User: An arginine sits on a loop at this site on the target, a DUF4183 domain-containing protein from Paenibacillus. I have its sequence and that of a 64-residue starting minibinder.

Target: MPIPLPIPVPIPPGPGARSVTVVLNGGPRYPFVTQAYRVPFRPGLTVAEALAFTGAVRFGPSGNIVSVGGVFVGGNQVPYALRLNGRTVPLSLLYAPLQPGDTVEIQLF

Starting binder: DKSFFERLVAEAIRQGKDPSIRKRFLRFLEDNGFDSAFLKSADSNPKDQHVLRILFDVFLREEQ

How do they meet?

Advisor: That arginine is the target's Arg87. The binder's fourth helix runs past it and along target residues Leu84 to Asp102. All structures and binding effects here are predicted rather than measured.

User: What does F38Q do in the binder's third helix?

Advisor: It brings a large predicted loss. Phe38 lies against the target's Arg87, whereas the glutamine variant has no reliable binding pose. An aromatic face probably suits arginine's flat, charged group better than a flexible amide does.

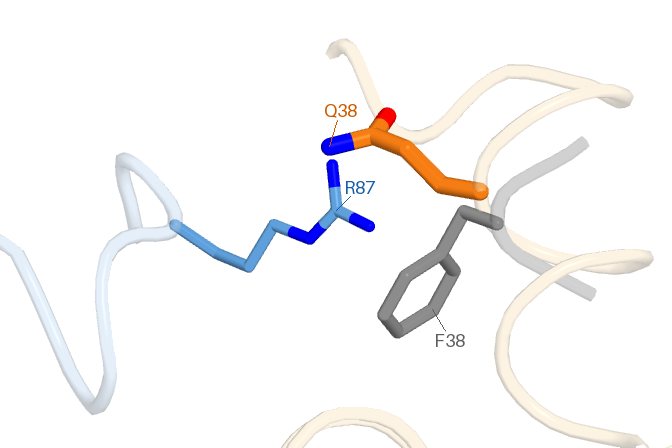
F38Q beside Arg87, with the old side chain gray, the new one orange and target residues blue. Throughout, dashed lines are the polar contacts of just the one model drawn; the text goes by what most predictions agree on, which may be fewer bonds.

User: And L55I, in the fourth helix?

Advisor: The predicted loss is large. Leu55 rests on the target's Pro90, but isoleucine only grazes Val89 and Leu93. Binder residues Phe34 and Arg61 also stop packing against target Arg87 and Tyr95, respectively. Branching nearer the backbone may spoil the fit.

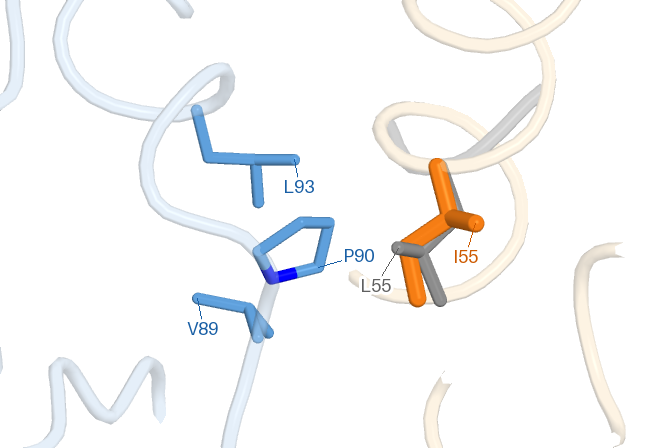
L55I with target Val89, Pro90 and Leu93.

User: What about F38E, S41Y and R61V together?

Advisor: A large predicted loss, with no dependable pose. The variant removes Phe38's ring from target Arg87, enlarges the serine that skims that arginine, and shortens the side chain lying on target Tyr95. Their effects cannot be separated.

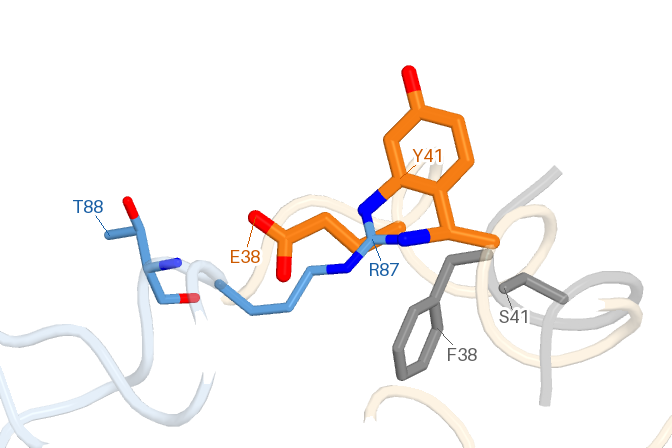
F38E and S41Y near target Arg87 and Thr88.

User: How do F28W, K47H and E62L fare?

Advisor: They give a large predicted loss, and placement becomes uncertain. In the starting design, Phe28 brushes target Pro90, Lys47 lies against Asn85 and hydrogen-bonds to Gly101's backbone, and Glu62 hydrogen-bonds to Ser92. Leucine cannot make that last bond, though any of the substitutions could contribute.

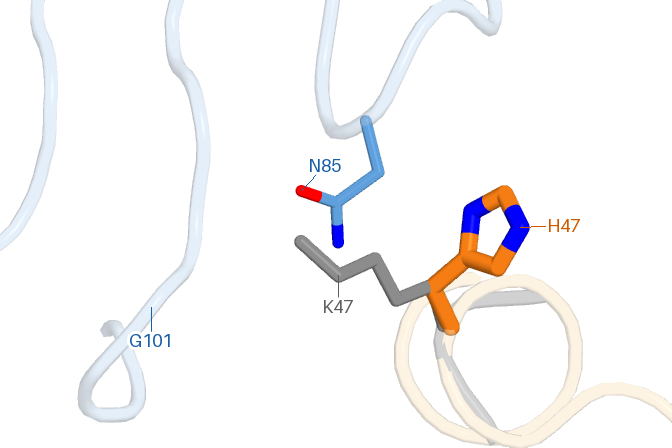
K47H near target Asn85 and Gly101, with the variant overlaid on the earlier design's pose.

User: What happens with F28Y, in the second helix?

Advisor: A predicted gain makes this the best design so far. Tyr28 still touches target Pro90 lightly and now also reaches Ser92 and Leu93. The binder's Leu55 adds packing on Leu93, although Phe34 loses its packing on Arg87, and Arg61 on Tyr95. The added hydroxyl may help settle the binder over this patch.

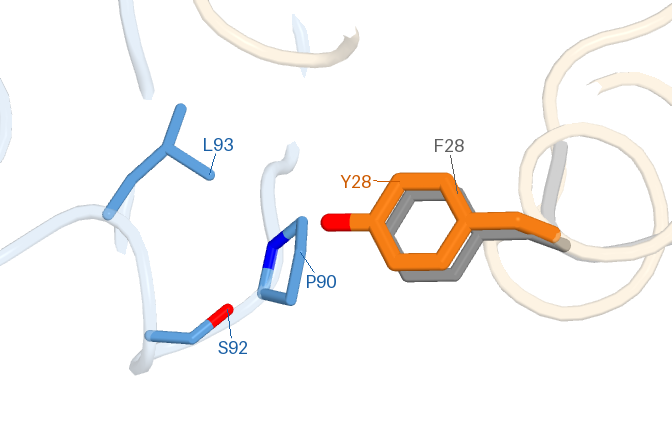
F28Y with target Pro90, Ser92 and Leu93.

User: Building on Tyr28, what about N32K, F38L and E62N?

Advisor: The result is a large predicted loss, without a trustworthy pose. The original residues meet target Pro90, Arg87 and Ser92, respectively. Removing Phe38's ring is a plausible cause, given F38Q, but it is not isolated here.

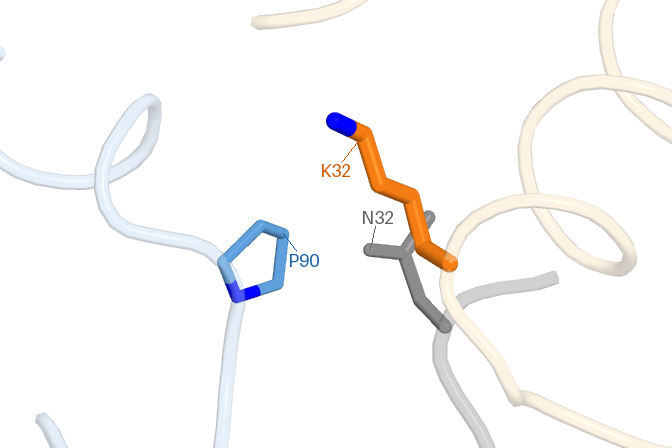
N32K beside target Pro90.

User: And D48S, in the fourth helix?

Advisor: This alone causes a large predicted loss. Asp48 forms a salt bridge with target Arg87, and with serine the binder finds no convincing placement. Short and neutral, serine cannot balance the arginine's charge, which suggests that this pairing anchors the interface.

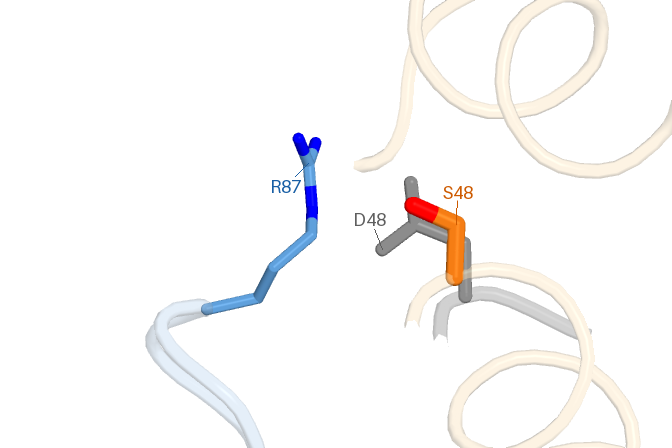
D48S beside target Arg87.

User: What comes of K47V, V51I and L55V?

Advisor: A large predicted loss follows, with the pose unresolved. Binder Lys47 meets target Asn85 and Gly101, Val51 nestles against Leu84 and Arg87, and Leu55 covers Pro90 and Leu93. All the replacements branch near the backbone, which may suit this helix poorly, but none can be singled out.

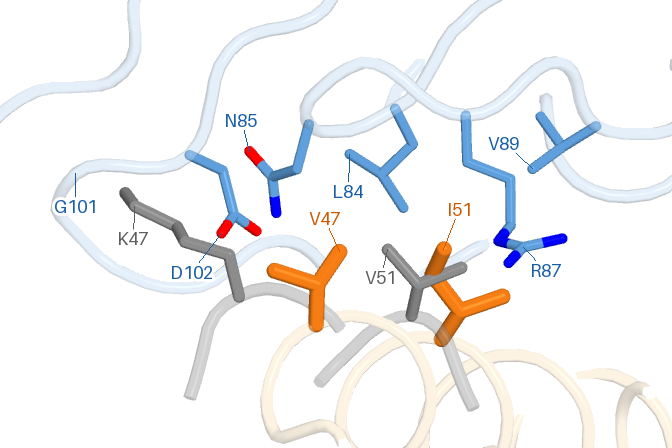
V51I and K47V among target Leu84, Asn85, Arg87 and Gly101.

User: How about E62R, near the binder's end?

Advisor: It is a predicted loss. Glu62 hydrogen-bonds to target Ser92, whereas arginine only brushes it. A carboxylate, which readily accepts hydrogen bonds, seems the better partner for this serine.

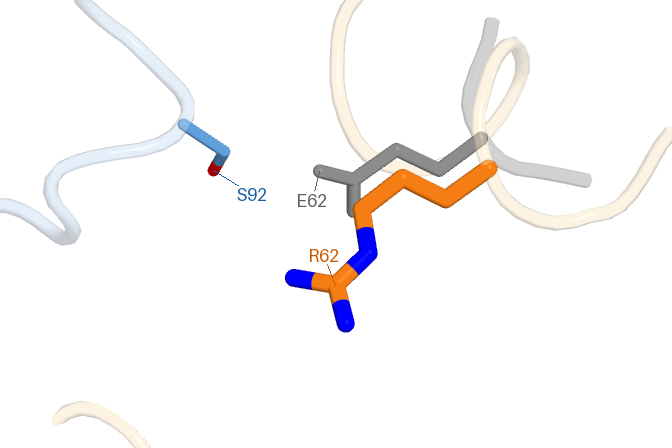
E62R beside target Ser92.

User: And F34L, D48T and E62M?

Advisor: Together they produce a large predicted loss and no credible pose. The binder's loop residue Phe34, now resting on target Val89, shrinks, while the acids that pair with Arg87 and Ser92 are removed. Losing the salt bridge might suffice, judging from D48S.

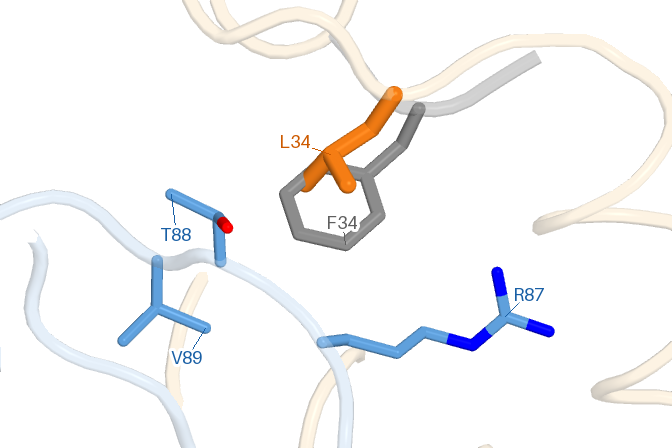
F34L near target Arg87, Thr88 and Val89.

User: What does I54T do in the fourth helix?

Advisor: It yields a predicted gain and becomes the best design so far. Both isoleucine and threonine sit against target Leu93, so the contacts do not explain the improvement. A smaller, more polar side chain may simply be easier to accommodate.

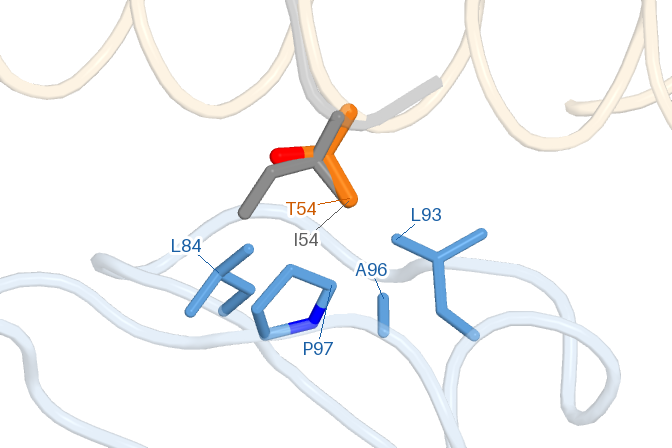
I54T with target Leu84, Leu93, Ala96 and Pro97.

User: With Tyr28 and Thr54 in place, what about Y28L, T54K and L55I?

Advisor: That combination shows a large predicted loss. Leu28 makes no lasting target contact, Lys54 trades packing on target Leu93 for a hydrogen bond to Pro97's backbone, and Ile55 keeps Leu93 but leaves Pro90. Glu62's bond to Ser92 also disappears. The new bond apparently cannot offset the reduced coverage.

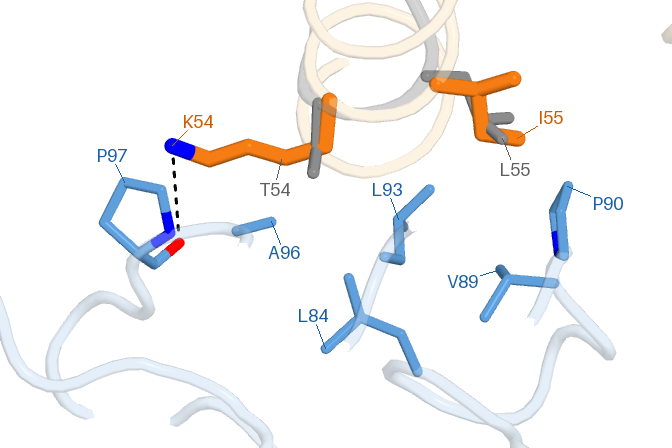
T54K and L55I near target Pro90, Leu93 and Pro97.

User: And L55R?

Advisor: Here the predicted loss is large. Leu55 covers target Pro90 and Leu93, while the arginine variant cannot be placed reliably. A long, charged side chain is probably ill suited to this nonpolar patch, where even isoleucine does poorly.

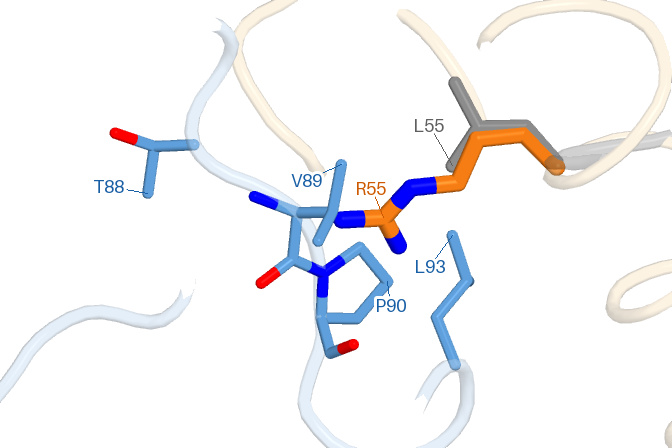
L55R near target Val89, Pro90 and Leu93, with the variant overlaid on the earlier design's pose.

User: What about Y28W?

Advisor: Tryptophan gives a predicted loss. It presses more firmly on target Pro90 but gives up tyrosine's light contacts with Ser92 and Leu93. Reaching across the patch may matter more than adding bulk at one spot.

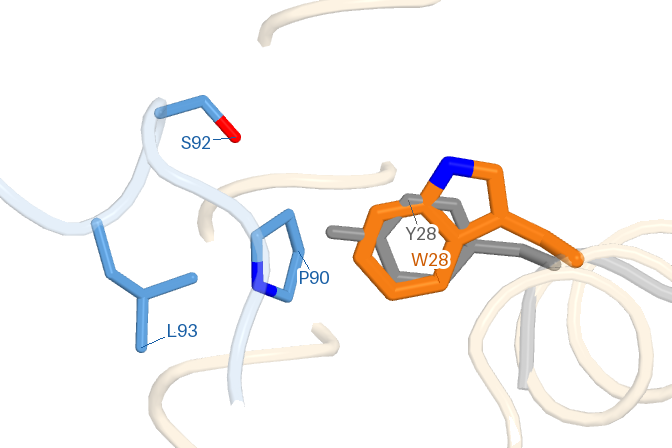
Y28W with target Pro90, Ser92 and Leu93.

User: How do A10D, H50N and D57L turn out?

Advisor: They deliver a predicted gain, making this the best design so far. Position 10, in the first helix, still has no stable target contact. Asn50 preserves histidine's packing on target Gln99 and hydrogen bond to Asp102. Leu57 skims Pro97, where aspartate made no lasting contact, and binder Arg61 gains a hydrogen bond to Ser92's backbone. No single substitution can take the credit.

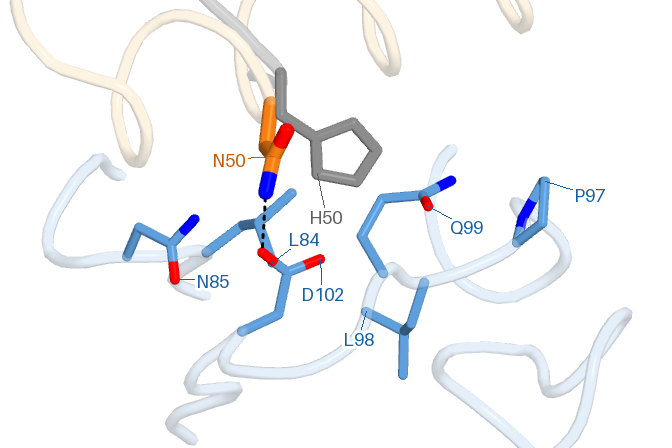
H50N near target Pro97, Gln99 and Asp102.

User: From that design, what does K47N do?

Advisor: Predicted binding is essentially unchanged, so Lys47 stays. Asparagine keeps the packing and backbone hydrogen bond with target Asn85 but loses the bond to Gly101's backbone, which therefore looks dispensable.

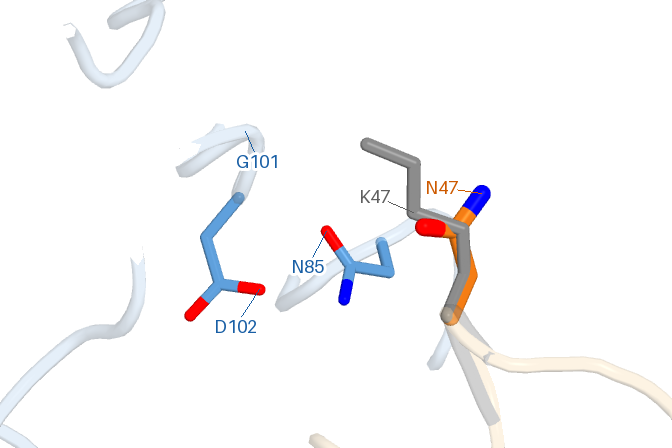
K47N with target Asn85, Gly101 and Asp102.

User: Which design is best overall?

Advisor: The one carrying A10D, F28Y, H50N, I54T and D57L. It shows a large predicted gain over the start, and its interface is modelled with confidence.

Final binder: DKSFFERLVDEAIRQGKDPSIRKRFLRYLEDNGFDSAFLKSADSNPKDQNVLRTLFLVFLREEQ

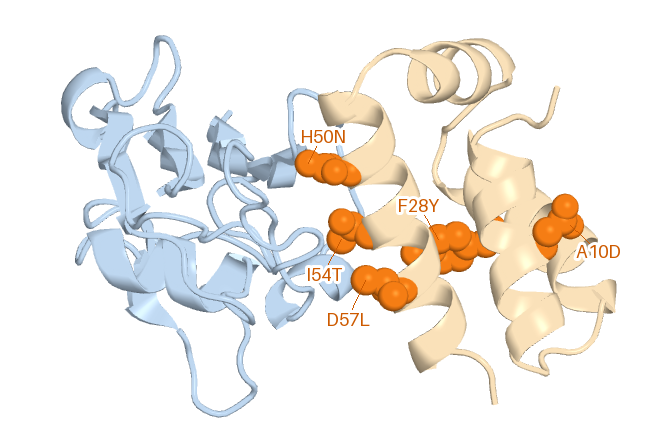
The final complex, with the target pale blue, the binder pale orange and side chains that differ from the start as orange spheres.

User: What does this target want from a binder?

Advisor: The predictions favor an aromatic ring and a negative charge around target Arg87, supplied by binder Phe38 and Asp48, with Val51 packed alongside. Over target Pro90 and Leu93 they favor leucine at binder position 55, tyrosine at 28 and a small threonine at 54. Asn32 and Val58 also pack there, though neither is tested alone.

Polar partners complete the modelled interface: binder Glu62 and Arg61 at target Ser92, Asn50 at Asp102, and either lysine or asparagine at position 47 against Asn85. The predictions argue against removing the ring at 38 or the acid at 48, putting isoleucine or arginine at 55, enlarging 28 to tryptophan, and reversing the charge at 62.